User: The target is the regulatory protein RecX from Pseudomonadaceae: MPDQILFKPGNPDDKPVKQQLLEAEARSWIRRGYRTTERLEALKALLREKKRPESNISTLVEEMRRQWLRRGEWLS
The starting antibody Fv is: VH: EVQLVESGGGLVQPGGSLRLSCAASGFTFSNYLMNWVRQAPGKGLEWVSWIYLDGGRTYYADSVKGRFTISRDNAKNSLSLQMNSLRDEDTAVYYCARTDLQSPEAGMDVWGQGTTVTVSS VL: DIQMTQSPSSVSASVGDRVTITCRASQGEVFAPAWYQQKPGKAPKFLIYAASRLKSGVPSRFSGSGSGTDFTLTISSLQPEDFATYYCLQEGENGPTFGGGTKVEIK

Backbone model:
Amino acid sequence: MPDQILFKPGNPDDKPVKQQLLEAEARSWIRRGYRTTERLEALKALLREKKRPESNISTLVEEMRRQWLRRGEWLS
Amino acid sequence: EVQLVESGGGLVQPGGSLRLSCAASGFTFSNYLMNWVRQAPGKGLEWVSWIYLDGGRTYYADSVKGRFTISRDNAKNSLSLQMNSLRDEDTAVYYCARTDLQSPEAGMDVWGQGTTVTVSS
Amino acid sequence: DIQMTQSPSSVSASVGDRVTITCRASQGEVFAPAWYQQKPGKAPKFLIYAASRLKSGVPSRFSGSGSGTDFTLTISSLQPEDFATYYCLQEGENGPTFGGGTKVEIK
């Protein structure tokens, strides 16, 4: 489970705040260029160094895959 | 029943044009990313193009850029592929397929039966 | 952009055998791949997403694994209905790329 929650004002979407924050974090990493094998492995290493649990890292990486597929909706 | 049905395949000469259609039924078409995937005789699968839910963003394989145009009409539950400047290597079975971007699976989970395009002198 | 190399290109095996298929992505954009099965004369069928997660309804004899650029599909006990060609699919910046396919033939 992610243990970090970004505080944000209300969103008109019906999604839980936790899912909205996960999506926002995933998009942020993609914008920062974390979309190659080398950089994705570097991201995982960084998150381990910051003591994020493996299940949390896996959940984020899976969300990054989904947000990458959806990039036509949000990436300019 | 969730169903995709391609049509519009046929025989065409090199340099010619052909328009494929894909009719969707049994699901909310506008919630899905739509794909075209082709398979030349005796060959593997080749992704051709996809179009996002509202029709605003389109992506193409390098092999078809500039010659093929994907489009959708969400009111008619239809997907189209306009193919211009056709070449021998465009000969294939063309499939349409849907992707649910909201699903964790996010794969091409429903495919049509395919329609055959033959480009021959 | 991304090149996907599958091996072997074909394999002959008996019912009950373990079959392993590999897929290697080039040094491009790589998120965990999907796997598809295609039987002769049929449209492909979605089997596995995120390298290792089975699509609902897929028999448990199918499994996927791997990380980085090297991924495998394993059929633990080959059944007659598993005669098919298997494709990996990797996402890139300009759309997905299929591997070349691995044809599994049952003796």
């Amino acid at each position: 489970m992610p243990d970090q929650i970004l505080f944000k004002p209300g969103n008109p979407d019906d999604k839980p705040v936790k899912q909205q924050l996960l999506e926002a974090e995933a998009r942020s990493w993609i914008r920062r260029g974390y979309r190659t094998t080398e950089r994705l492995e570097a991201l995982k290493a960084l998150l381990r160094e910051k003591k994020r649990p493996e299940s949390n890292i896996s959940t984020l990486v899976e969300e990054m895959r989904r947000q990458w597929l959806r990039r036509g909706e949000w990436l300019s | 029943e969730v169903q995709l049905v391609e049509s519009g395949g046929g025989l065409v000469q090199p340099g010619g044009s052909l328009r494929l259609s894909c009719a969707a039924s049994g699901f909310t078409f506008s919630n899905y990313l739509m794909n075209w995937v082709r398979q030349a005789p005796g060959k593997g699968l080749e992704w051709v193009s996809w179009i996002y839910l509202d029709g605003g963003r389109t992506y193409y394989a390098d092999s078809v850029k500039g010659r093929f145009t994907i489009s959708r009409d969400n009111a008619k539950n239809s997907l189209s592929l306009q193919m211009n400047s056709l070449r021998d290597e465009d000969t294939a079975v063309y499939y349409c397929a849907r992707t649910d971007l909201q699903s964790p699976e996010a794969g091409m989970d429903v495919w049509g039966q395919g329609t055959t395009v033959t480009v021959s002198s | 952009d991304i090149q996907m190399t599958q091996s072997p290109s074909s394999v002959s095996a008996s019912v009950g055998d373990r079959v392993t298929i590999t897929c290697r992505a080039s040094q491009g954009e790589v998120f965990a791949p999907a796997w598809y099965q295609q039987k002769p004369g049929k449209a492909p069928k979605f089997l596995i997403y995120a390298a290792s997660r089975l699509k609902s309804g897929v028999p448990s004899r199918f499994s996927g694994s791997g990380s980085g650029t090297d991924f495998t599909l394993t059929i633990s006990s080959l059944q007659p209905e598993d005669f098919a060609t298997y494709y990996c699919l990797q996402e890139g910046e300009n759309g997905p790329t299929f591997g070349g396919g691995t044809k599994v033939e049952i003796k």
How does it sit on RecX?

Expert: The structures and binding outcomes here are computational estimates, and none has been measured. Numbering is sequential along each chain. Antibody residues carry HC (heavy chain) or LC (light chain), and all others belong to RecX.

Both chains gather around the helical stretch from Val61 to Glu73. HC Trp50, HC Tyr52 and HC Leu101 surround Leu69, while LC Phe31 lies against Arg35, Leu40, Met64, Arg65 and Trp68. LC Arg53 pairs with Glu62. Each step is compared with the best design so far, called the parent.

User: What does LC Glu91→Asp do?

Expert: Predicted affinity rises, and this becomes the parent. The CDR-L3 glutamate rests on Leu69, whereas aspartate forms a salt bridge with Arg71 and meets Trp68 through packing and a backbone hydrogen bond. The shorter acid probably positions its charge better.

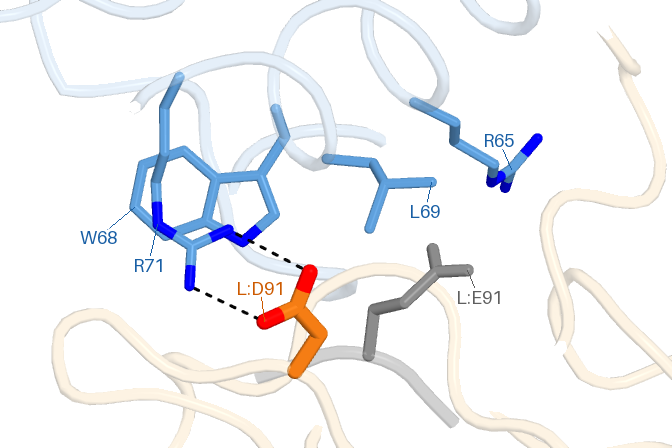
LC Glu91→Asp near Trp68, Leu69 and Arg71, with the old side chain gray, the new one orange and RecX residues blue. The close-ups each come from a single predicted structure, whose polar contacts are dashed; the description keeps to bonds found in a majority of the models.

User: And HC Tyr52→Phe?

Expert: Predicted affinity falls sharply. This CDR-H2 tyrosine lies against Arg70, Gly72 and Glu73 and hydrogen-bonds to the backbone of Leu69 and Gly72. Phenylalanine lacks only the hydroxyl, yet the variant has no reliable pose, suggesting that those bonds anchor the loop.

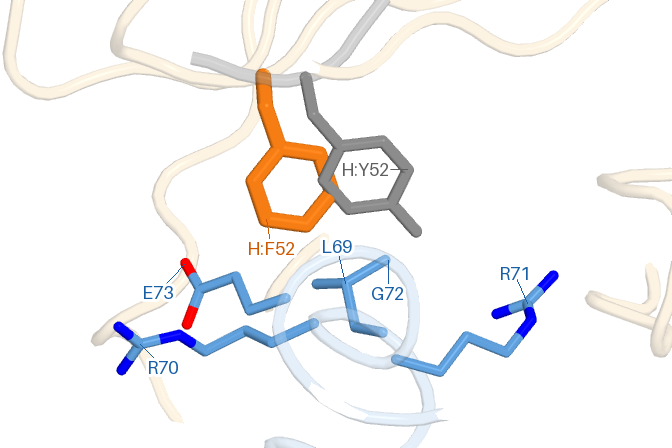
HC Tyr52→Phe beside Leu69, Arg70 and Gly72.

User: What about LC Phe31→Asp?

Expert: The predicted effect is strongly negative, and the model cannot place the antibody with confidence. The CDR-L1 ring normally sits among Leu40, Met64 and Trp68, a nonpolar setting that probably disfavors a small, charged group.

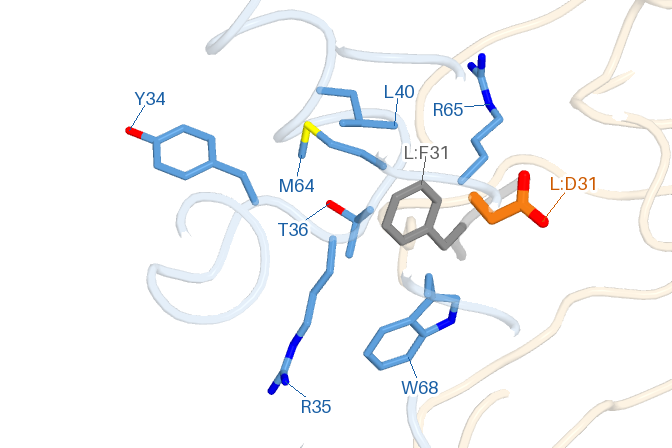
LC Phe31→Asp, laid onto the parent's pose, near Leu40, Met64 and Trp68.

User: How does HC Glu105→Lys + LC Phe31→Glu fare?

Expert: It is far less likely to bind, by the model, and its pose is uncertain. HC Glu105 has no stable contact in the parent, so losing the ring is the likelier cause, though this step does not separate the two.

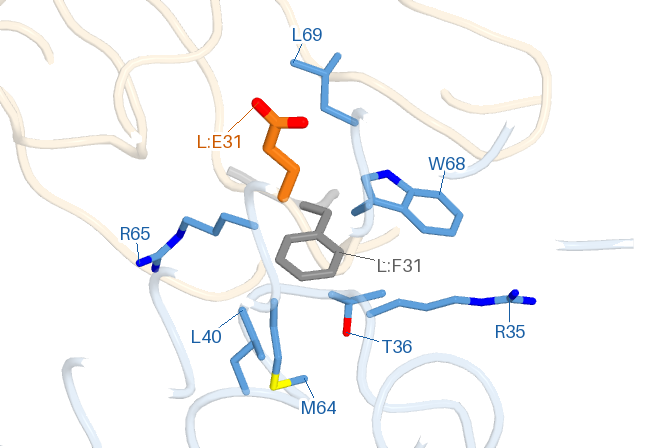
LC Phe31→Glu, overlaid on the parent's pose, near Leu40, Arg65 and Trp68.

User: And HC Tyr52→Ile + LC Phe31→His?

Expert: Predicted affinity decreases greatly, with no dependable pose. Isoleucine cannot supply tyrosine's side-chain hydrogen bonds, and histidine is smaller and more polar than phenylalanine. Either replacement could contribute.

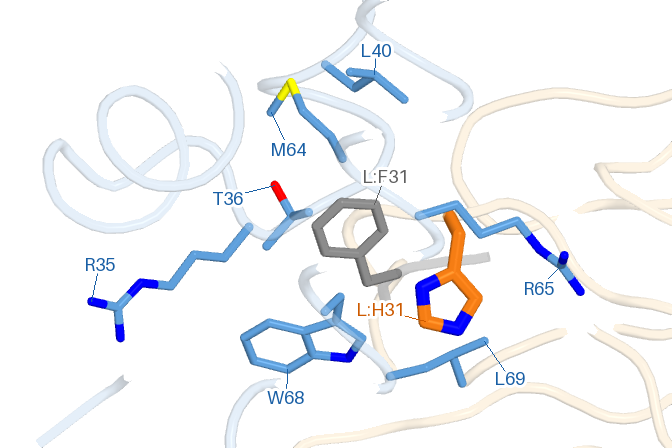
LC Phe31→His among Leu40, Met64 and Trp68.

User: What happens with HC Tyr52→Lys?

Expert: This is expected to reduce affinity severely, and the placement is again unresolved. Lysine can donate hydrogen bonds, but its flexible, charged chain seems a poor substitute for a hydroxyl held on a rigid ring.

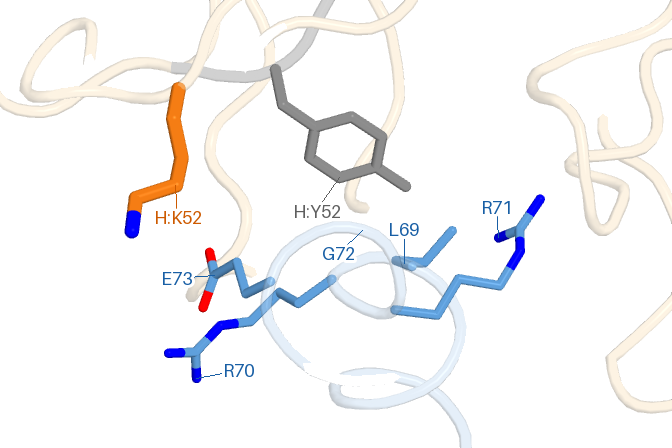
HC Tyr52→Lys near Arg70, Gly72 and Glu73.

User: What of LC Glu29→Ile + LC Ala32→Trp?

Expert: The pair is expected to enhance affinity, and both are carried forward. In CDR-L1, alanine only grazes Thr37, while tryptophan reaches Leu40, Val61 and Arg65. Glutamate's packing on Thr36 gives way to faint isoleucine contacts. LC Phe31 gains a backbone hydrogen bond with Arg35, although LC Asp91 stops packing against Trp68. The added nonpolar coverage plausibly helps, but neither replacement is tested alone.

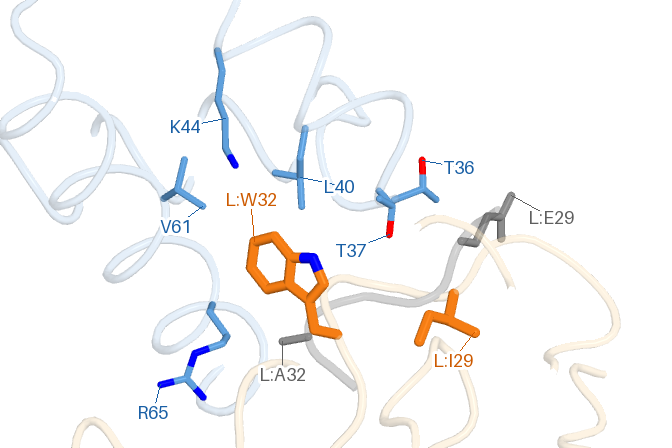
LC Glu29→Ile + LC Ala32→Trp with Thr36, Leu40, Val61 and Arg65.

User: And LC Phe31→Pro + LC Gly92→Leu?

Expert: Predicted affinity falls steeply. Proline touches Thr37 and Leu40 but gives up Met64, Arg65 and Trp68, along with the backbone bond to Arg35. LC Trp32 shifts from Val61 toward Met64 and Trp68, apparently without compensating. Leucine keeps glycine's backbone bond to Arg71, so suspicion rests mainly on proline.

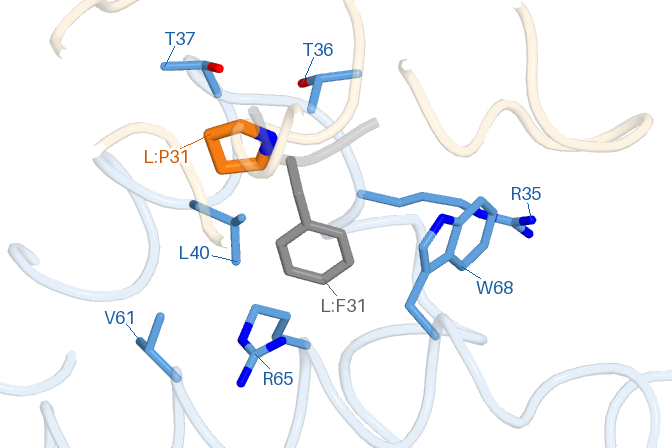
LC Phe31→Pro near Arg35, Thr37, Leu40 and Trp68.

User: What does LC Trp32→Tyr do?

Expert: The predicted effect is negative. Tyrosine keeps Leu40, touches Thr37 and hydrogen-bonds to Lys44, but leaves Val61 and Arg65. Tryptophan's broader coverage of the helix appears worth more than the new polar bond.

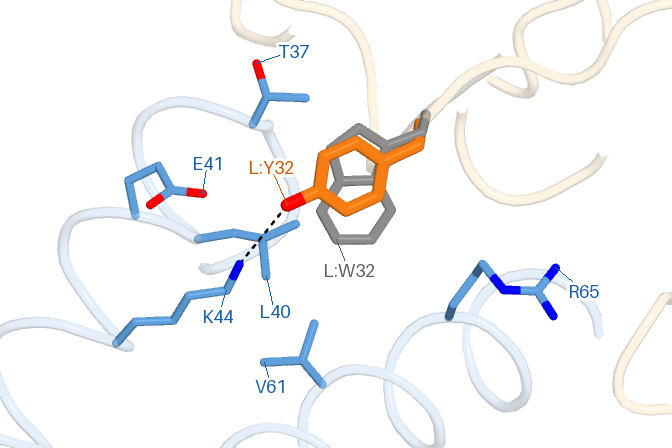
LC Trp32→Tyr with Leu40, Lys44, Val61 and Arg65.

User: How about LC Phe31→Leu?

Expert: Predicted affinity decreases. Leucine still meets Leu40 and Trp68 but loses Ile30, Arg35, Met64 and Arg65. Being nonpolar seems insufficient without the ring's size and shape.

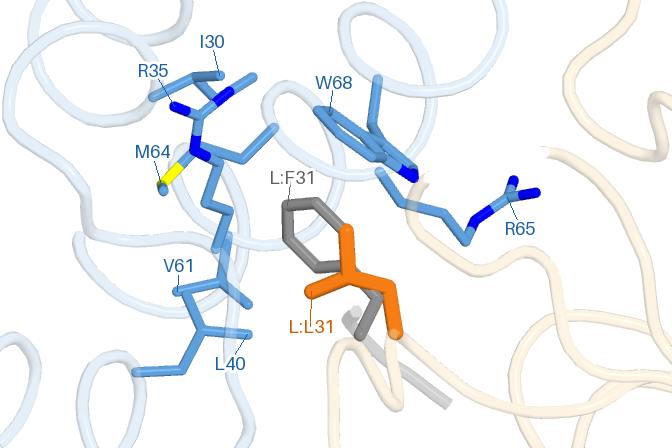
LC Phe31→Leu among Ile30, Leu40, Met64 and Trp68.

User: And HC Leu33→Met + LC Phe31→Ser?

Expert: By the model, this variant is much less likely to bind. Serine merely brushes Trp68, and methionine in CDR-H1 loses leucine's marginal touch on Leu69. The missing ring probably dominates, despite a new backbone bond between LC Val30 and Arg35.

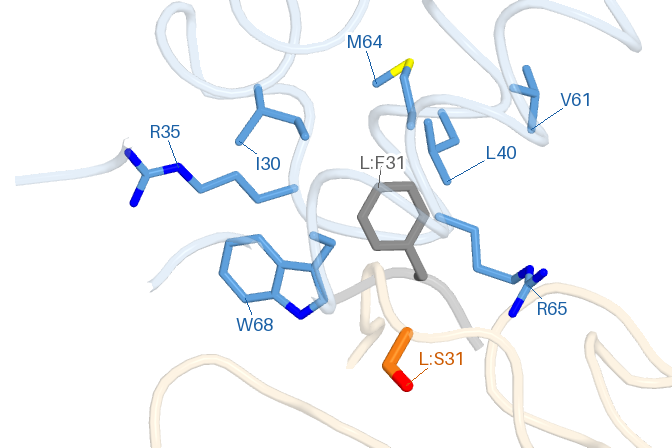
LC Phe31→Ser near Arg35, Leu40 and Trp68.

User: What happens with HC Tyr52→Glu?

Expert: Predicted affinity falls a long way. Glutamate retains only the contact with Gly72 and makes none of tyrosine's hydrogen bonds, which again suggests a need for a precisely placed hydroxyl.

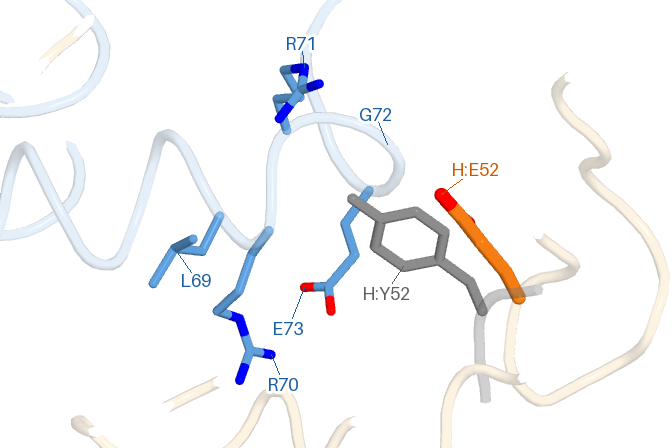
HC Tyr52→Glu beside Leu69, Gly72 and Glu73.

User: What about LC Asp91→Met?

Expert: The replacement is expected to reduce affinity greatly. Methionine settles against Leu69, losing the Arg71 salt bridge and the backbone bond to Trp68. LC Trp32 and LC Ala50 also lose touch with Arg65. Nonpolar contact apparently cannot replace the charge pair.

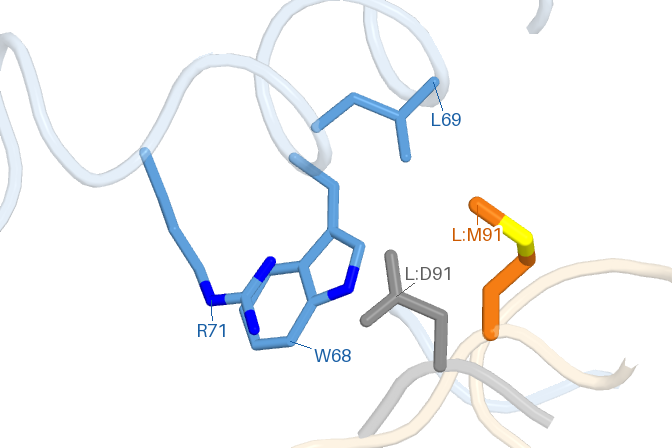
LC Asp91→Met with Trp68, Leu69 and Arg71.

User: And HC Gln102→Glu?

Expert: Predicted affinity is essentially unchanged, so the parent stays. The CDR-H3 glutamine hardly reaches Arg70, while glutamate forms a salt bridge with it. The contacts do not explain why this brings no gain.

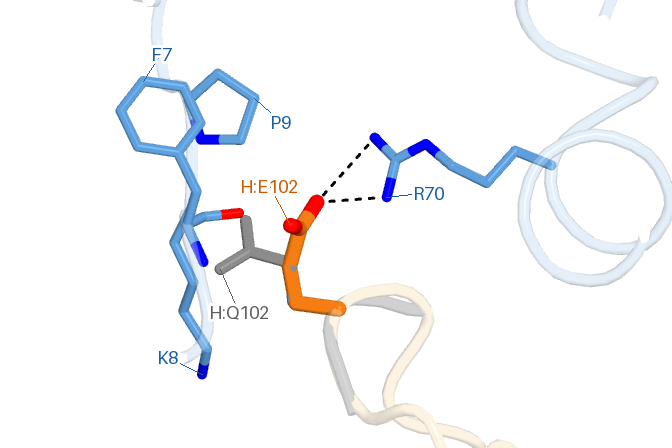
HC Gln102→Glu near Pro9 and Arg70, with the parent laid onto the new pose.

User: How does HC Ala106→Ser fare?

Expert: Predicted affinity increases, making this the parent. The CDR-H3 alanine only skims Arg65 and Leu69, whereas serine hydrogen-bonds to Arg65. That bond may outweigh the closer approach of the positive LC Arg53 to Arg65 and the lost contact between LC Glu93 and Trp68.

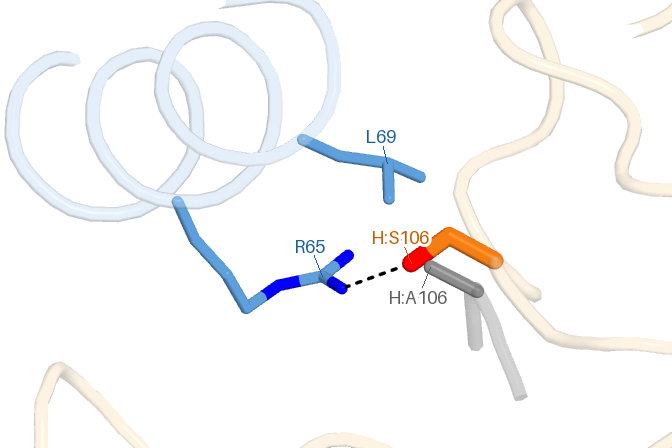
HC Ala106→Ser beside Arg65 and Leu69.

User: What of LC Phe31→Leu + LC Asp91→Gly?

Expert: The predicted effect is heavily negative, and no trustworthy pose emerges. Leucine alone is already unfavorable in an earlier parent, and glycine removes the acid that pairs with Arg71, so the losses probably compound.

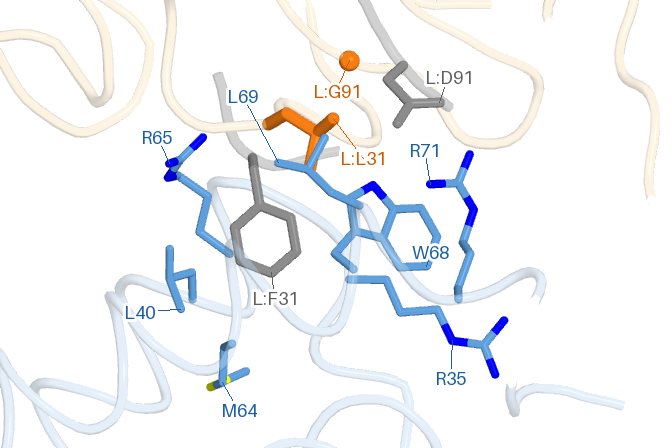
LC Phe31→Leu + LC Asp91→Gly with Leu40, Trp68 and Arg71.

User: And HC Arg57→Tyr + LC Arg53→Trp?

Expert: Predicted affinity decreases sharply. In CDR-H2, tyrosine stays against Gly72 but loses arginine's hydrogen bonds to the backbone of Gly72 and Leu75. In CDR-L2, tryptophan forfeits the Glu62 salt bridge and finds no lasting partner. Both losses may matter, in unknown shares.

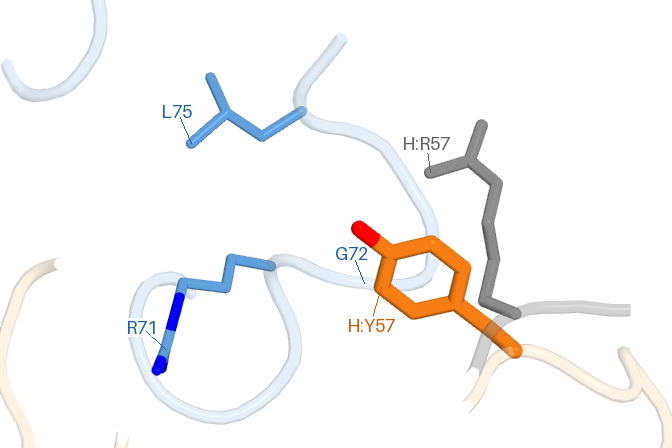
HC Arg57→Tyr near Gly72 and Leu75.

User: Which design ranks highest overall?

Expert: The one carrying LC Glu91→Asp + LC Glu29→Ile + LC Ala32→Trp + HC Ala106→Ser. Its predicted affinity is far above the start's, and its interface is modelled with confidence.

Its sequence is: VH: EVQLVESGGGLVQPGGSLRLSCAASGFTFSNYLMNWVRQAPGKGLEWVSWIYLDGGRTYYADSVKGRFTISRDNAKNSLSLQMNSLRDEDTAVYYCARTDLQSPESGMDVWGQGTTVTVSS VL: DIQMTQSPSSVSASVGDRVTITCRASQGIVFWPAWYQQKPGKAPKFLIYAASRLKSGVPSRFSGSGSGTDFTLTISSLQPEDFATYYCLQDGENGPTFGGGTKVEIK

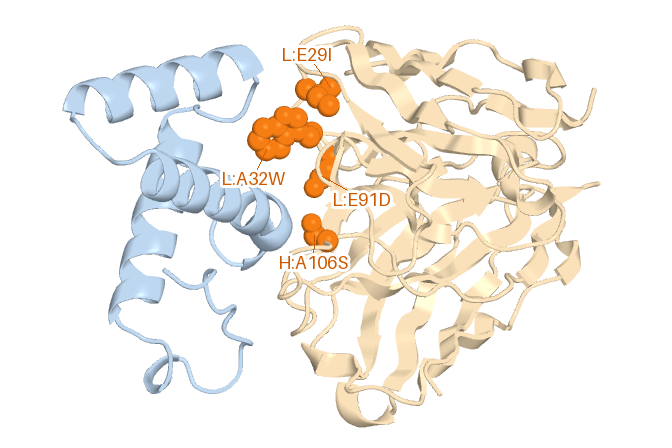
The whole final complex, with RecX pale blue, the antibody pale orange and side chains that differ from the start as orange spheres.

User: What does RecX want from a binder?

Expert: The predictions favor broad aromatic coverage of its nonpolar patch, with LC Phe31 against Leu40, Met64 and Trp68, and LC Trp32 extending to Val61 and Arg65. They also favor well-placed polar groups: HC Tyr52's hydroxyl for the backbone of Leu69 and Gly72, the short acid LC Asp91 for Arg71, and the small HC Ser106 for Arg65. HC Arg57 and LC Arg53 appear worth keeping, though they are only tested together.

They disfavor smaller or polar side chains at LC 31, any tested substitute for HC Tyr52, and a longer or uncharged residue at LC 91. An extra salt bridge to Arg70 offers no clear predicted benefit.